Shaping an antibody Fv against a bacterial MerR-type protein

Our target was a bacterial HTH merR-type domain-containing protein, with this sequence: MKIDLENSNRLYYSIKEVATHFGVNESLLRFWETEFNIINPRKTDGGARQYTKKNIEDIAVVYHLVKEKGLTLEGARQTLKQRKDEETRKVQVIQKLEQIKKELEDLEREFDSSFD

Our binder was an antibody Fv, which started as: VH: EVQLQQSGAELVKAGASVKLSCPASGLDFEDYDSHWVKQRPEQGLEWIGRIFPSFRATKFDPKFQGKATITADTSSNTAYLQLSSLTSEDTAVYYCARDSDDGNYYWGQGTTLTVSS VL: DIQMTQSSSSFSVSLGDRVTITCKATEDISSALAWYQQKPGSAPRLLISGASTLQTGVPSRFSGSGSGKDYTLSITSLQTEDVATYYCQQDKKGSLTFGGGTKLEIK

Here is the predicted structure of the unmutated complex.
């Protein structure tokens, strides 16, 4: 049964539920955990994996790259690294734009106070 | 039922190579880790390495780098361990172990390798 | 590279004893730990998975506990069939690392 990530209030999913969601073996999920750093679910005291929504989204990217696009494990790792670099660049640009906005707001206030 | 039927005992001369096999039945092969473990006489268990067959992805204990090669044949559901440049230190029982959906391992019966001078 | 250390290589025990075998990892293995029993001439038999989960067919006198780096196998009321060598094993990060084993011997 597929997990409805958009409409679920659940914090954690079991490895069985995630494996069923992707139509893969649980052993494949454990294997990908060893091969991809972004897949890092927390574990209970008894060692059972607890997958968050973010974990499942990261697995979905790996699934797409490896199972659908047919990339090698290393090719998938390199693609994930490139995507992370692009996202980092976007955050840096947004932070710079927010800084510019704040500087313009400060200048506007300074300008307004100058006329009185 | 899941069974791992390892190949039979081997007697091999020092300096030669040997290839041990671990065919599996009752279990899908290609999306499960297959491990090899060494046990010298009256010694503990030593992990050699593993393969994930669908990706042919291997990993080895550093002690076995250059000594061991692990391969798999998905059409026959068989994992293989090849040992090169055999010495008396390679005399041991070699177990294969396979991952499962519940996270436990199924073990083969072991293959005894004796290296003669 | 995770190393597993069992504190004793052998114990001399009496029937009915409570036996405790400890296992220490060099780093946190998050309960990715199994306990195996091995008798001469046989492959290892899984007793405990996930540090504390008792396997089907294993007597309830066996139990496992621990977390992080430190784990324990306990046998209450030791029986003659429990005379064997016991190994801890971790599988975090896709490798299998075994402790050195603890052999139980009857006094």
């Amino acid at each position: 049964m597929k997990i409805d990530l958009e409409n679920s209030n659940r914090l954690y999913y079991s490895i069985k539920e995630v494996a069923t969601h992707f139509g893969v073996n649980e052993s494949l999920l454990r294997f990908w955990e060893t091969e991809f750093n972004i897949i890092n679910p927390r574990k209970t005291d008894g060692g059972a994996r607890q997958y968050t929504k973010k974990n499942i989204e990261d697995i979905a990217v790996v699934y797409h790259l490896v199972k659908e696009k047919g990339l090698t494990l290393e090719g998938a790792r390199q693609t994930l690294k490139q995507r992370k670099d692009e996202e980092t660049r976007k955050v840096q640009v947004i932070q710079k734009l927010e800084q510019i906005k704040k500087e313009l707001e400060d200048l506007e206030r300074e300008f307004d106070s100058s006329f009185d | 039922e899941v069974q791992l039927q390892q190949s039979g005992a081997e007697l091999v001369k020092a300096g030669a190579s040997v290839k041990l096999s671990c065919p599996a039945s009752g279990l899908d092969f290609e999306d499960y880790d297959s491990h090899w473990v060494k046990q010298r006489p009256e010694q503990g268990l030593e992990w050699i390495g593993r393969i994930f067959p669908s990706f042919r992805a291997t990993k080895f204990d550093p002690k076995f780098q250059g000594k061991a090669t692990i391969t798999a044949d998905t059409s026959s559901n068989t994992a293989y361990l090849q040992l090169s440049s055999l010495t008396s230190e390679d005399t041991a029982v070699y177990y294969c172990a396979r991952d499962s959906d519940d996270g436990n391992y199924y073990w083969g019966q072991g293959t005894t390798l004796t290296v003669s001078s | 590279d995770i190393q597993m250390t069992q504190s004793s290589s052998s114990f001399s025990v009496s029937l009915g004893d409570r036996v405790t075998i400890t296992c220490k990892a060099t780093e946190d293995i998050s309960s990715a730990l199994a306990w195996y029993q091995q008798k001469p001439g046989s492959a290892p038999r899984l007793l405990i998975s996930g540090a504390s989960t008792l396997q089907t067919g294993v007597p309830s006198r066996f139990s496992g506990s621990g977390s992080g780096k430190d784990y324990t196998l306990s046998i209450t009321s030791l029986q003659t069939e429990d005379v064997a060598t016991y190994y801890c094993q971790q599988d975090k990060k896709g490798s299998l690392t075994f402790g050195g084993g603890t052999k139980l011997e009857i006094k």

The structures and effects here all came from computational prediction, and none was confirmed by experiment. I will mark heavy-chain residues H: and light-chain residues L:, leaving target residues without a prefix. Numbering is sequential along each chain.

The site was mostly helical. From CDR-H2, H:Phe52 and H:Phe55 lay against Leu28 and Phe31, with H:Phe55 also reaching Val66 and Leu73. H:Ala57 and H:Arg50 touched Phe31 too, and that arginine formed a salt bridge with Glu35. From CDR-H1, H:Asp31 and H:Tyr32 met Ser27. CDR-H3 held Arg30 through a salt bridge from H:Asp99 and a hydrogen bond from the backbone of H:Ser100, while L:Ser31 met a loop at Asp45 and Gly46. Each design was made from the best so far, which I will call the current lead.

Design 1 combined H:S54G, H:F55P and H:D99P, and set against the starting Fv it was a far weaker predicted binder. It could not be placed reliably on the target. The prolines removed both the ring covering the hydrophobic patch and the charge paired with Arg30, and may also have distorted their loops.

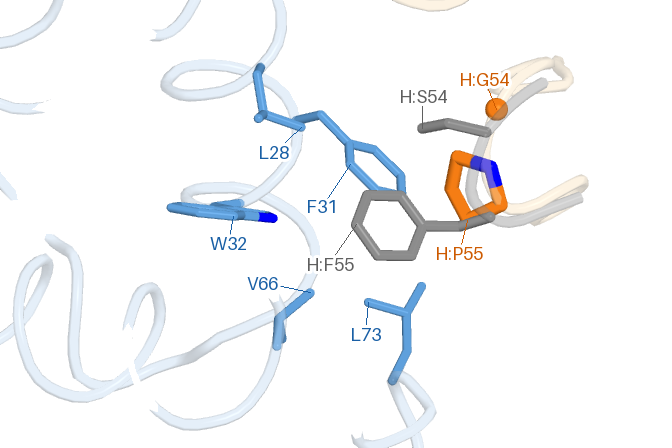
H:F55P and H:S54G near Leu28, Phe31, Val66 and Leu73, with old side chains gray, new ones orange and target residues blue. Dashes in these pictures mark polar contacts in a single prediction; the description keeps to bonds found in a majority of the models.

Design 2, with H:R50E, H:F52Y and L:S31R, was predicted to bind much more loosely. Its position was uncertain, so we can only reason from the old contacts. An acid in place of H:Arg50 could have repelled Glu35, though the added hydroxyl near Phe31 or the bulk near Gly46 might also have hurt.

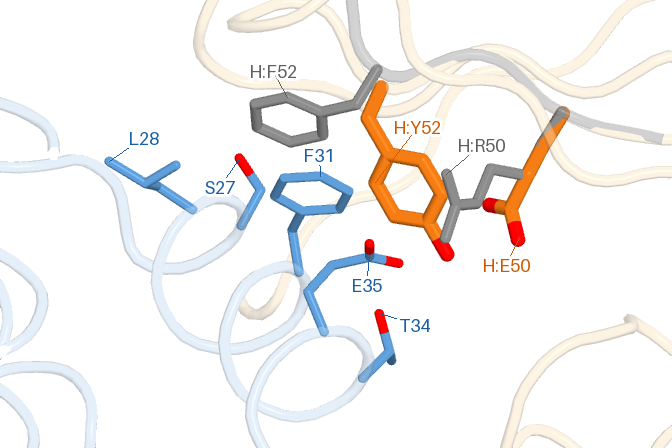
H:F52Y and H:R50E, laid onto the earlier pose, beside Leu28, Phe31 and Glu35.

Design 3 carried H:S100D, L:S31K and L:K93G, and was expected to bind far less avidly than the current lead. The serines had met Arg30 and the Asp45 loop, whereas L:Lys93 had only grazed Thr34. No dependable complex emerged to show which mutation mattered.

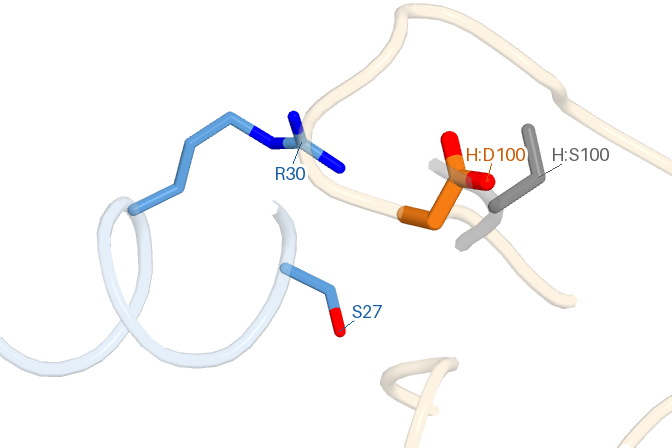
H:S100D, laid onto the earlier pose, beside Ser27 and Arg30.

Design 4, the H:Y32H, H:S100T and L:K93R variant, was modelled as a much weaker binder. These were conservative exchanges at positions facing Ser27, Arg30 and Thr34 respectively, yet the Fv no longer had a clear placement. The old contacts did not explain so large a loss.

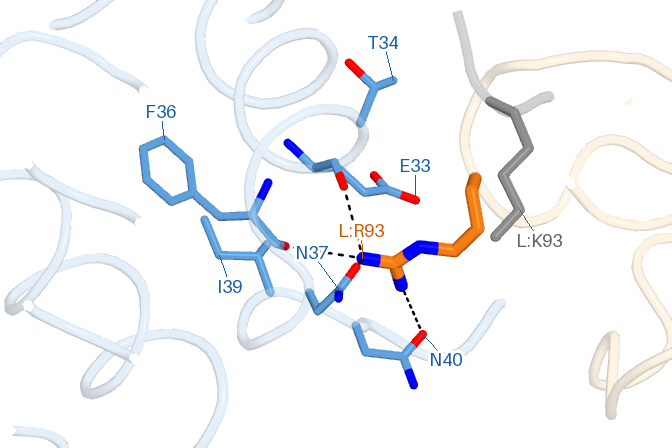
L:K93R with Glu33, Thr34, Asn37 and Asn40.

Design 5 made the single mutation L:A32E and was predicted to bind more tightly. In CDR-L1, alanine had scarcely reached Lys43. Glutamate lay along that lysine and formed salt bridges with both it and Arg49. A longer, acidic side chain apparently suited these basic residues on the target's strands, and this design became the current lead.

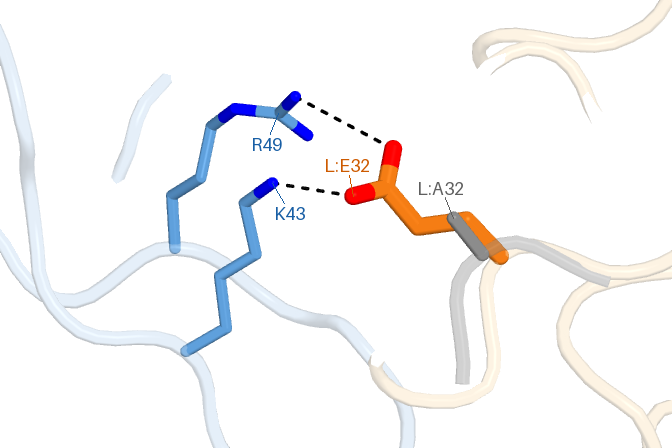
L:A32E with Lys43 and Arg49.

Design 6, the H:D101M mutant, was expected to bind far less avidly than that new lead. H:Asp101 had hydrogen-bonded to Arg30 through its backbone, and with methionine no trustworthy arrangement was found. Since methionine has the same backbone atoms, the aspartate perhaps helped through loop shape or through its charge near the arginine.

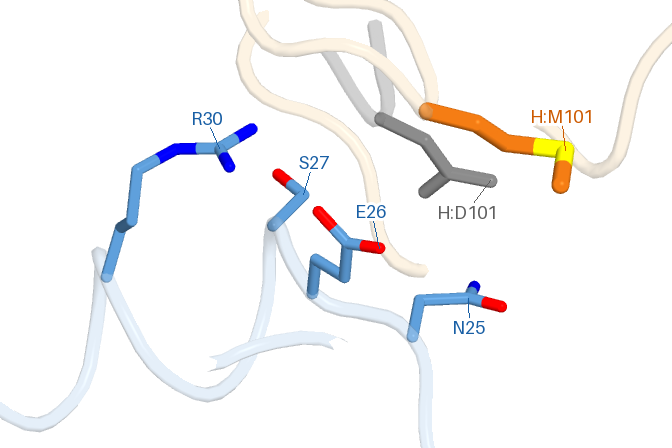
H:D101M with Asn25, Glu26, Ser27 and Arg30.

Design 7 brought together H:F52N, H:F55Y and L:K92R, and was a far weaker predicted binder than the current lead. Its binding geometry was unresolved. Both phenylalanines over Leu28 and Phe31 had become more polar, plausibly a poor match for that greasy surface, while arginine retained the positive charge that had sat close to Lys43.

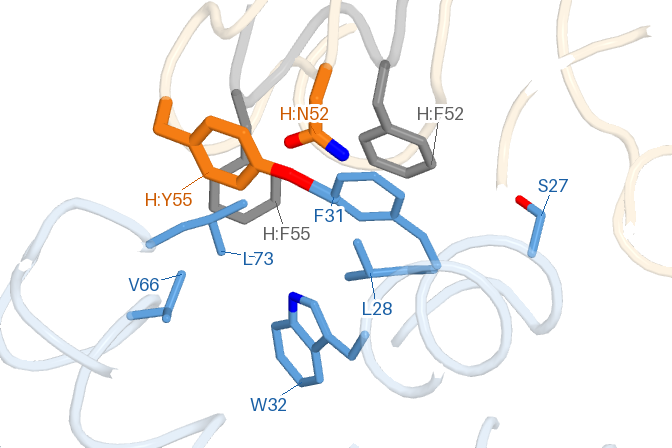
H:F55Y and H:F52N with Leu28, Phe31, Val66 and Leu73.

Design 8 took H:S100D alone, and its computed binding was much looser. Serine's backbone had bonded to Arg30, and the mutant gave no credible complex to inspect. One might expect an acid to be welcome near an arginine, but in this sequence it was not, and the contacts did not say why.

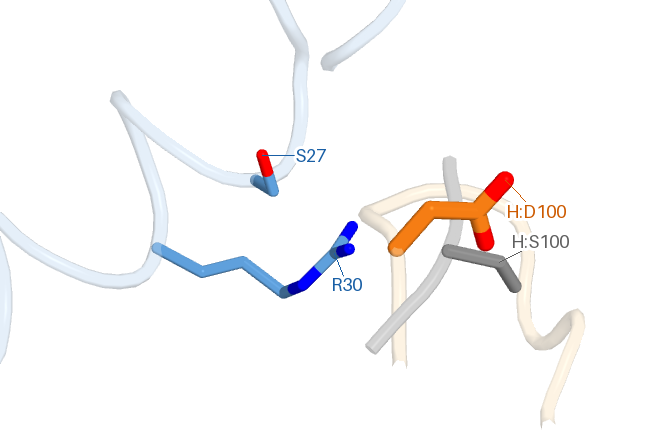
The single mutation H:S100D, laid onto the earlier pose, near Ser27 and Arg30.

Design 9, carrying H:F52I, H:F55I and H:G103W, was expected to bind far less avidly. It too lacked a reliable placement. The isoleucines kept CDR-H2 hydrophobic but gave up the flat rings against Phe31, while tryptophan added bulk where glycine had just brushed Arg30. Either lost packing or a crowded CDR-H3 could have been responsible.

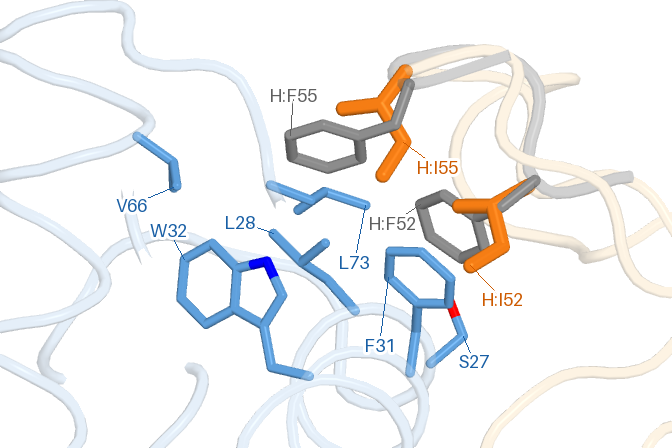
H:F55I and H:F52I, laid onto the earlier pose, near Leu28, Phe31, Val66 and Leu73.

Design 10, the H:D99Y variant, was a weaker predicted binder than the current lead. Tyrosine rested against Ser27 and Arg30 and replaced the salt bridge with a hydrogen bond. L:Asp91 picked up a salt bridge to Arg30, but the backbone bonds from H:Ser100 and H:Asp101 disappeared. The small acid seemed better at letting the whole loop hold that arginine.

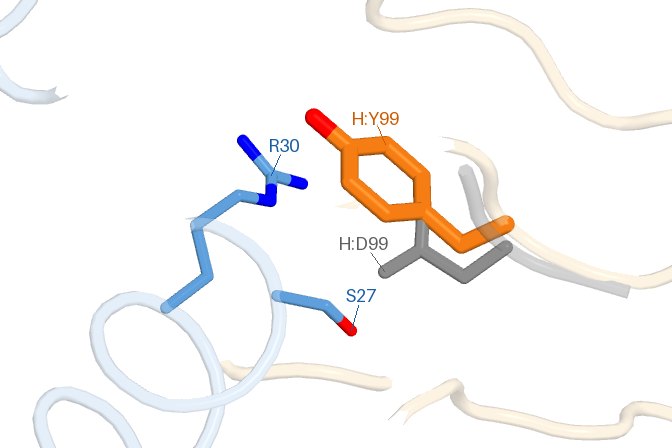
H:D99Y with Ser27 and Arg30.

With H:F55M, L:S30T and L:E32R, design 11 was predicted to bind much more loosely. Its new contacts could not be established. The charge reversal put arginine where glutamate had paired with Lys43 and Arg49, probably turning attraction into repulsion, and the hydrophobic patch lost a partner ring at the same time.

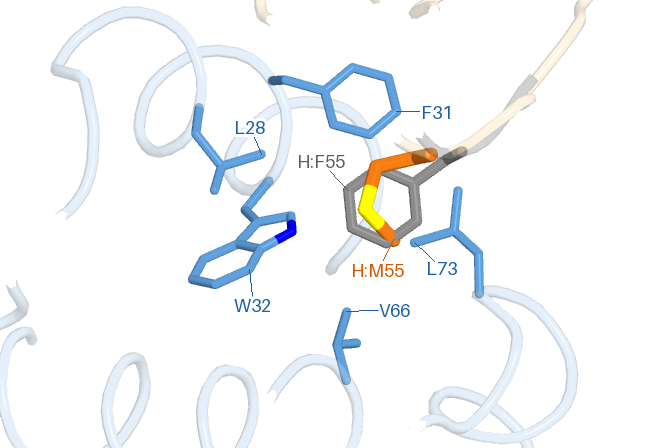
H:F55M with Leu28, Phe31, Trp32, Val66 and Leu73.

Design 12 combined H:D31Y, H:F55D and H:S100T, and was expected to bind far less avidly. No convincing orientation was found. Burying aspartate against Leu28, Val66 and Leu73 would likely be costly, although the other mutations also changed residues whose backbones had bonded to Ser27 and Arg30.

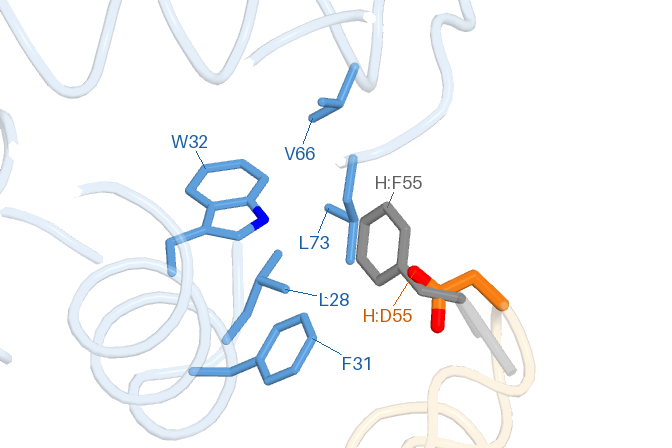
H:F55D, laid onto the earlier pose, beside Leu28, Phe31, Val66 and Leu73.

Design 13, the H:D31E, L:E32Y and L:K92R variant, was modelled as a much weaker binder. Here the Fv shifted on the target. L:Tyr32 hydrogen-bonded to Glu33, L:Arg92 to Asn40, and both to the backbone of Pro41. However, the salt bridges to Lys43 and Arg49 were gone, as were the hydrogen bonds from H:Asp31 to Ser27, H:Asp101 to Arg30 and L:Ser31 to Asp45. The new contacts apparently did not repay those losses.

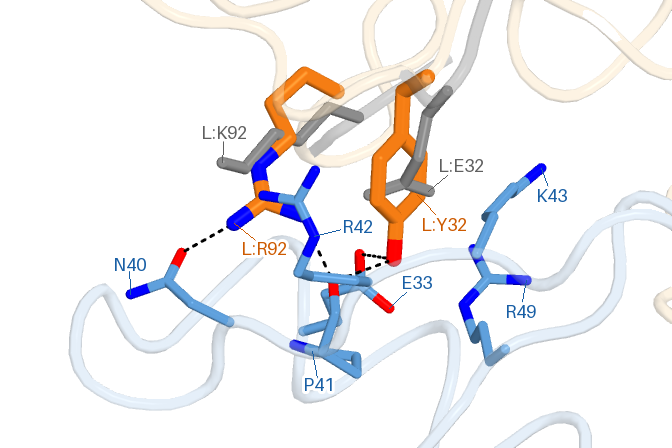
L:E32Y and L:K92R near Glu33, Asn40, Pro41 and Lys43, with the old binder laid onto the new pose.

For design 14, with H:Y32L, H:F55A and L:S30Q, the prediction was looser binding. Alanine still touched Phe31 but fell short of Leu28, Val66 and Leu73, and leucine only skimmed Asn25 and Ser27, where tyrosine had packed. L:Gln30 settled against Lys43, while H:Ser100 lost its bond to Arg30. Thinner packing after the removal of both rings was a reasonable explanation.

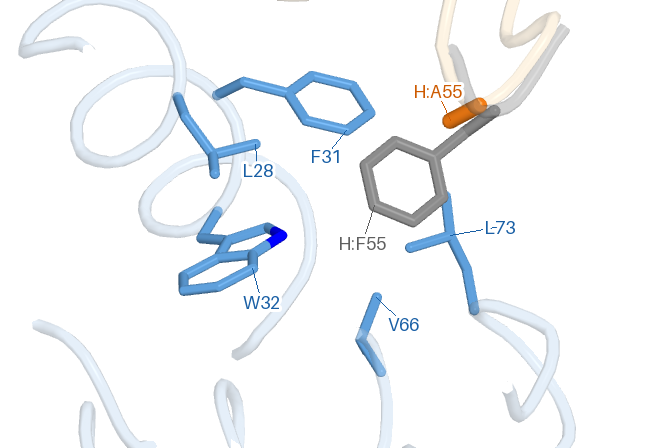
H:F55A with Leu28, Phe31, Val66 and Leu73.

Design 15 carried H:D33F, H:S34M and L:K93G, and was expected to bind more avidly than the current lead. In CDR-H1, H:Asp33 had hardly met Phe31, whereas phenylalanine packed against it. H:Met34 made no lasting target contact, and L:Gly93 only grazed Thr34. H:Phe52 gained contact with Ser27, though H:Asp31 lost its bond there and H:Arg50 let go of Phe31 and Glu35. The aromatic pairing may have outweighed those losses, but it was not tested alone. All three mutations were carried forward.

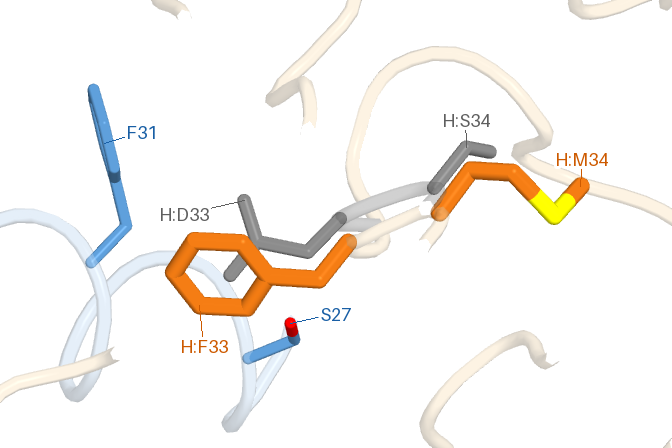
H:D33F and H:S34M with Ser27 and Phe31.

Design 16, the H:F33I variant, set against this new lead, was a weaker predicted binder. Isoleucine still touched Phe31, and H:Arg50 even recovered its contacts with Phe31 and Glu35, while H:Phe52 drew away from Ser27. This single exchange suggested that a broad aromatic face served here better than a branched hydrophobic chain.

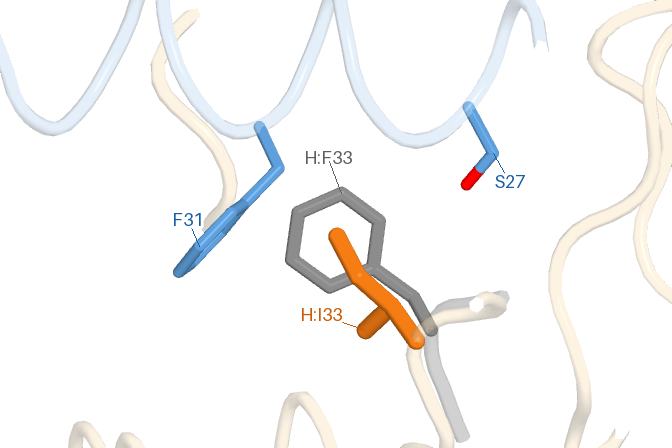
H:F33I with Ser27 and Phe31.

With H:F33E, H:F52Y and L:S30I, design 17 was computed to bind far more loosely. Glutamate made only glancing contact with Phe31. H:Tyr52 kept Leu28 and Phe31 but lost Ser27, which also lost a hydrogen bond from H:Asp99. L:Ile30 lay against Lys43, as serine had. Trading a ring for a charge beside Phe31 probably contributed.

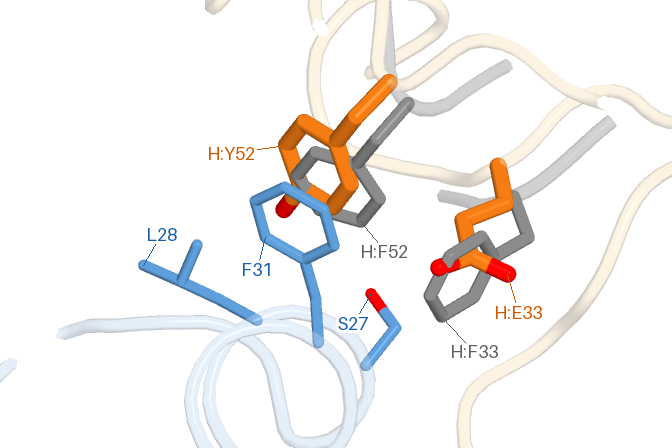
H:F52Y and H:F33E with Ser27, Leu28 and Phe31.

Design 18 combined H:A57S, H:S100D and H:D102E, and was expected to bind more avidly than the current lead. H:Ser57 stayed against Phe31, H:Asp100 kept the backbone bond to Arg30, and H:Glu102 just reached that arginine. The salt bridge from H:Arg50 to Glu35 returned and H:Asp31 gained contact with Asn25, while H:Asp101 lost a bond to the backbone of Glu26. Recall that H:S100D alone had fared very badly in an earlier lead. Its effect seemed to depend on the surrounding sequence, in a way the contacts left unexplained. All three mutations were kept.

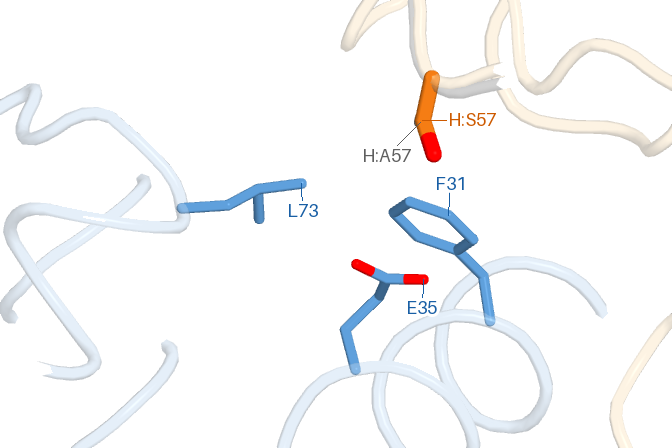
H:A57S with Phe31, Glu35 and Leu73.

That made design 18 the best overall, with a confidently modelled interface and far better predicted binding than the start. It carried H:D33F, H:S34M, H:A57S, H:S100D, H:D102E, L:A32E and L:K93G.

Its sequence was: VH: EVQLQQSGAELVKAGASVKLSCPASGLDFEDYFMHWVKQRPEQGLEWIGRIFPSFRSTKFDPKFQGKATITADTSSNTAYLQLSSLTSEDTAVYYCARDDDEGNYYWGQGTTLTVSS VL: DIQMTQSSSSFSVSLGDRVTITCKATEDISSELAWYQQKPGSAPRLLISGASTLQTGVPSRFSGSGSGKDYTLSITSLQTEDVATYYCQQDKGGSLTFGGGTKLEIK

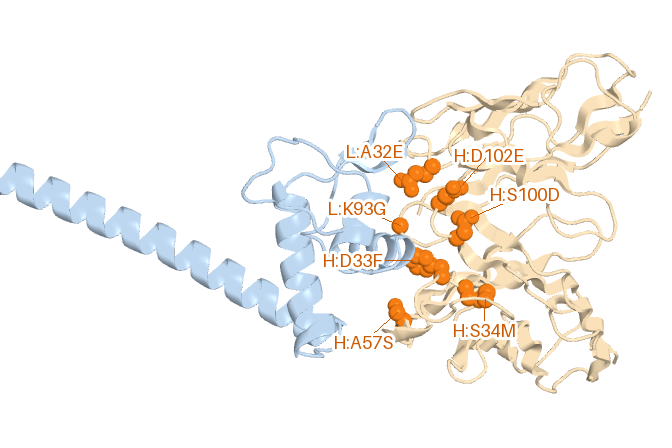
The whole final complex, with the target pale blue, the binder pale orange and the side chains that differ from the start as orange spheres.

So what did this target want from a binder? The predictions favored aromatic rings gathered around Phe31: H:Phe33 against it, H:Phe52 extending to Ser27 and Leu28, and H:Phe55 covering Leu28, Trp32, Val66 and Leu73. Only H:Phe33 was tested by a single exchange, but every design that replaced either of the others fell behind. Around those rings, the predictions favored complementary charges, most clearly L:Glu32 facing Lys43 and Arg49, and H:Asp99 facing Arg30, with the neighboring CDR-H3 backbone also bonded to that arginine. The pairing of H:Arg50 with Glu35 was present at the end, although one lead had advanced without it.

The changes to avoid, on these predictions, were smaller or more polar replacements for the phenylalanines, loss of the acid opposite Lys43 and Arg49, and bulky neutral residues in place of H:Asp99 or H:Asp101. Even where CDR-H3 bonded through its backbone, its side chains mattered, and H:Asp100 was favored only in the company of other mutations.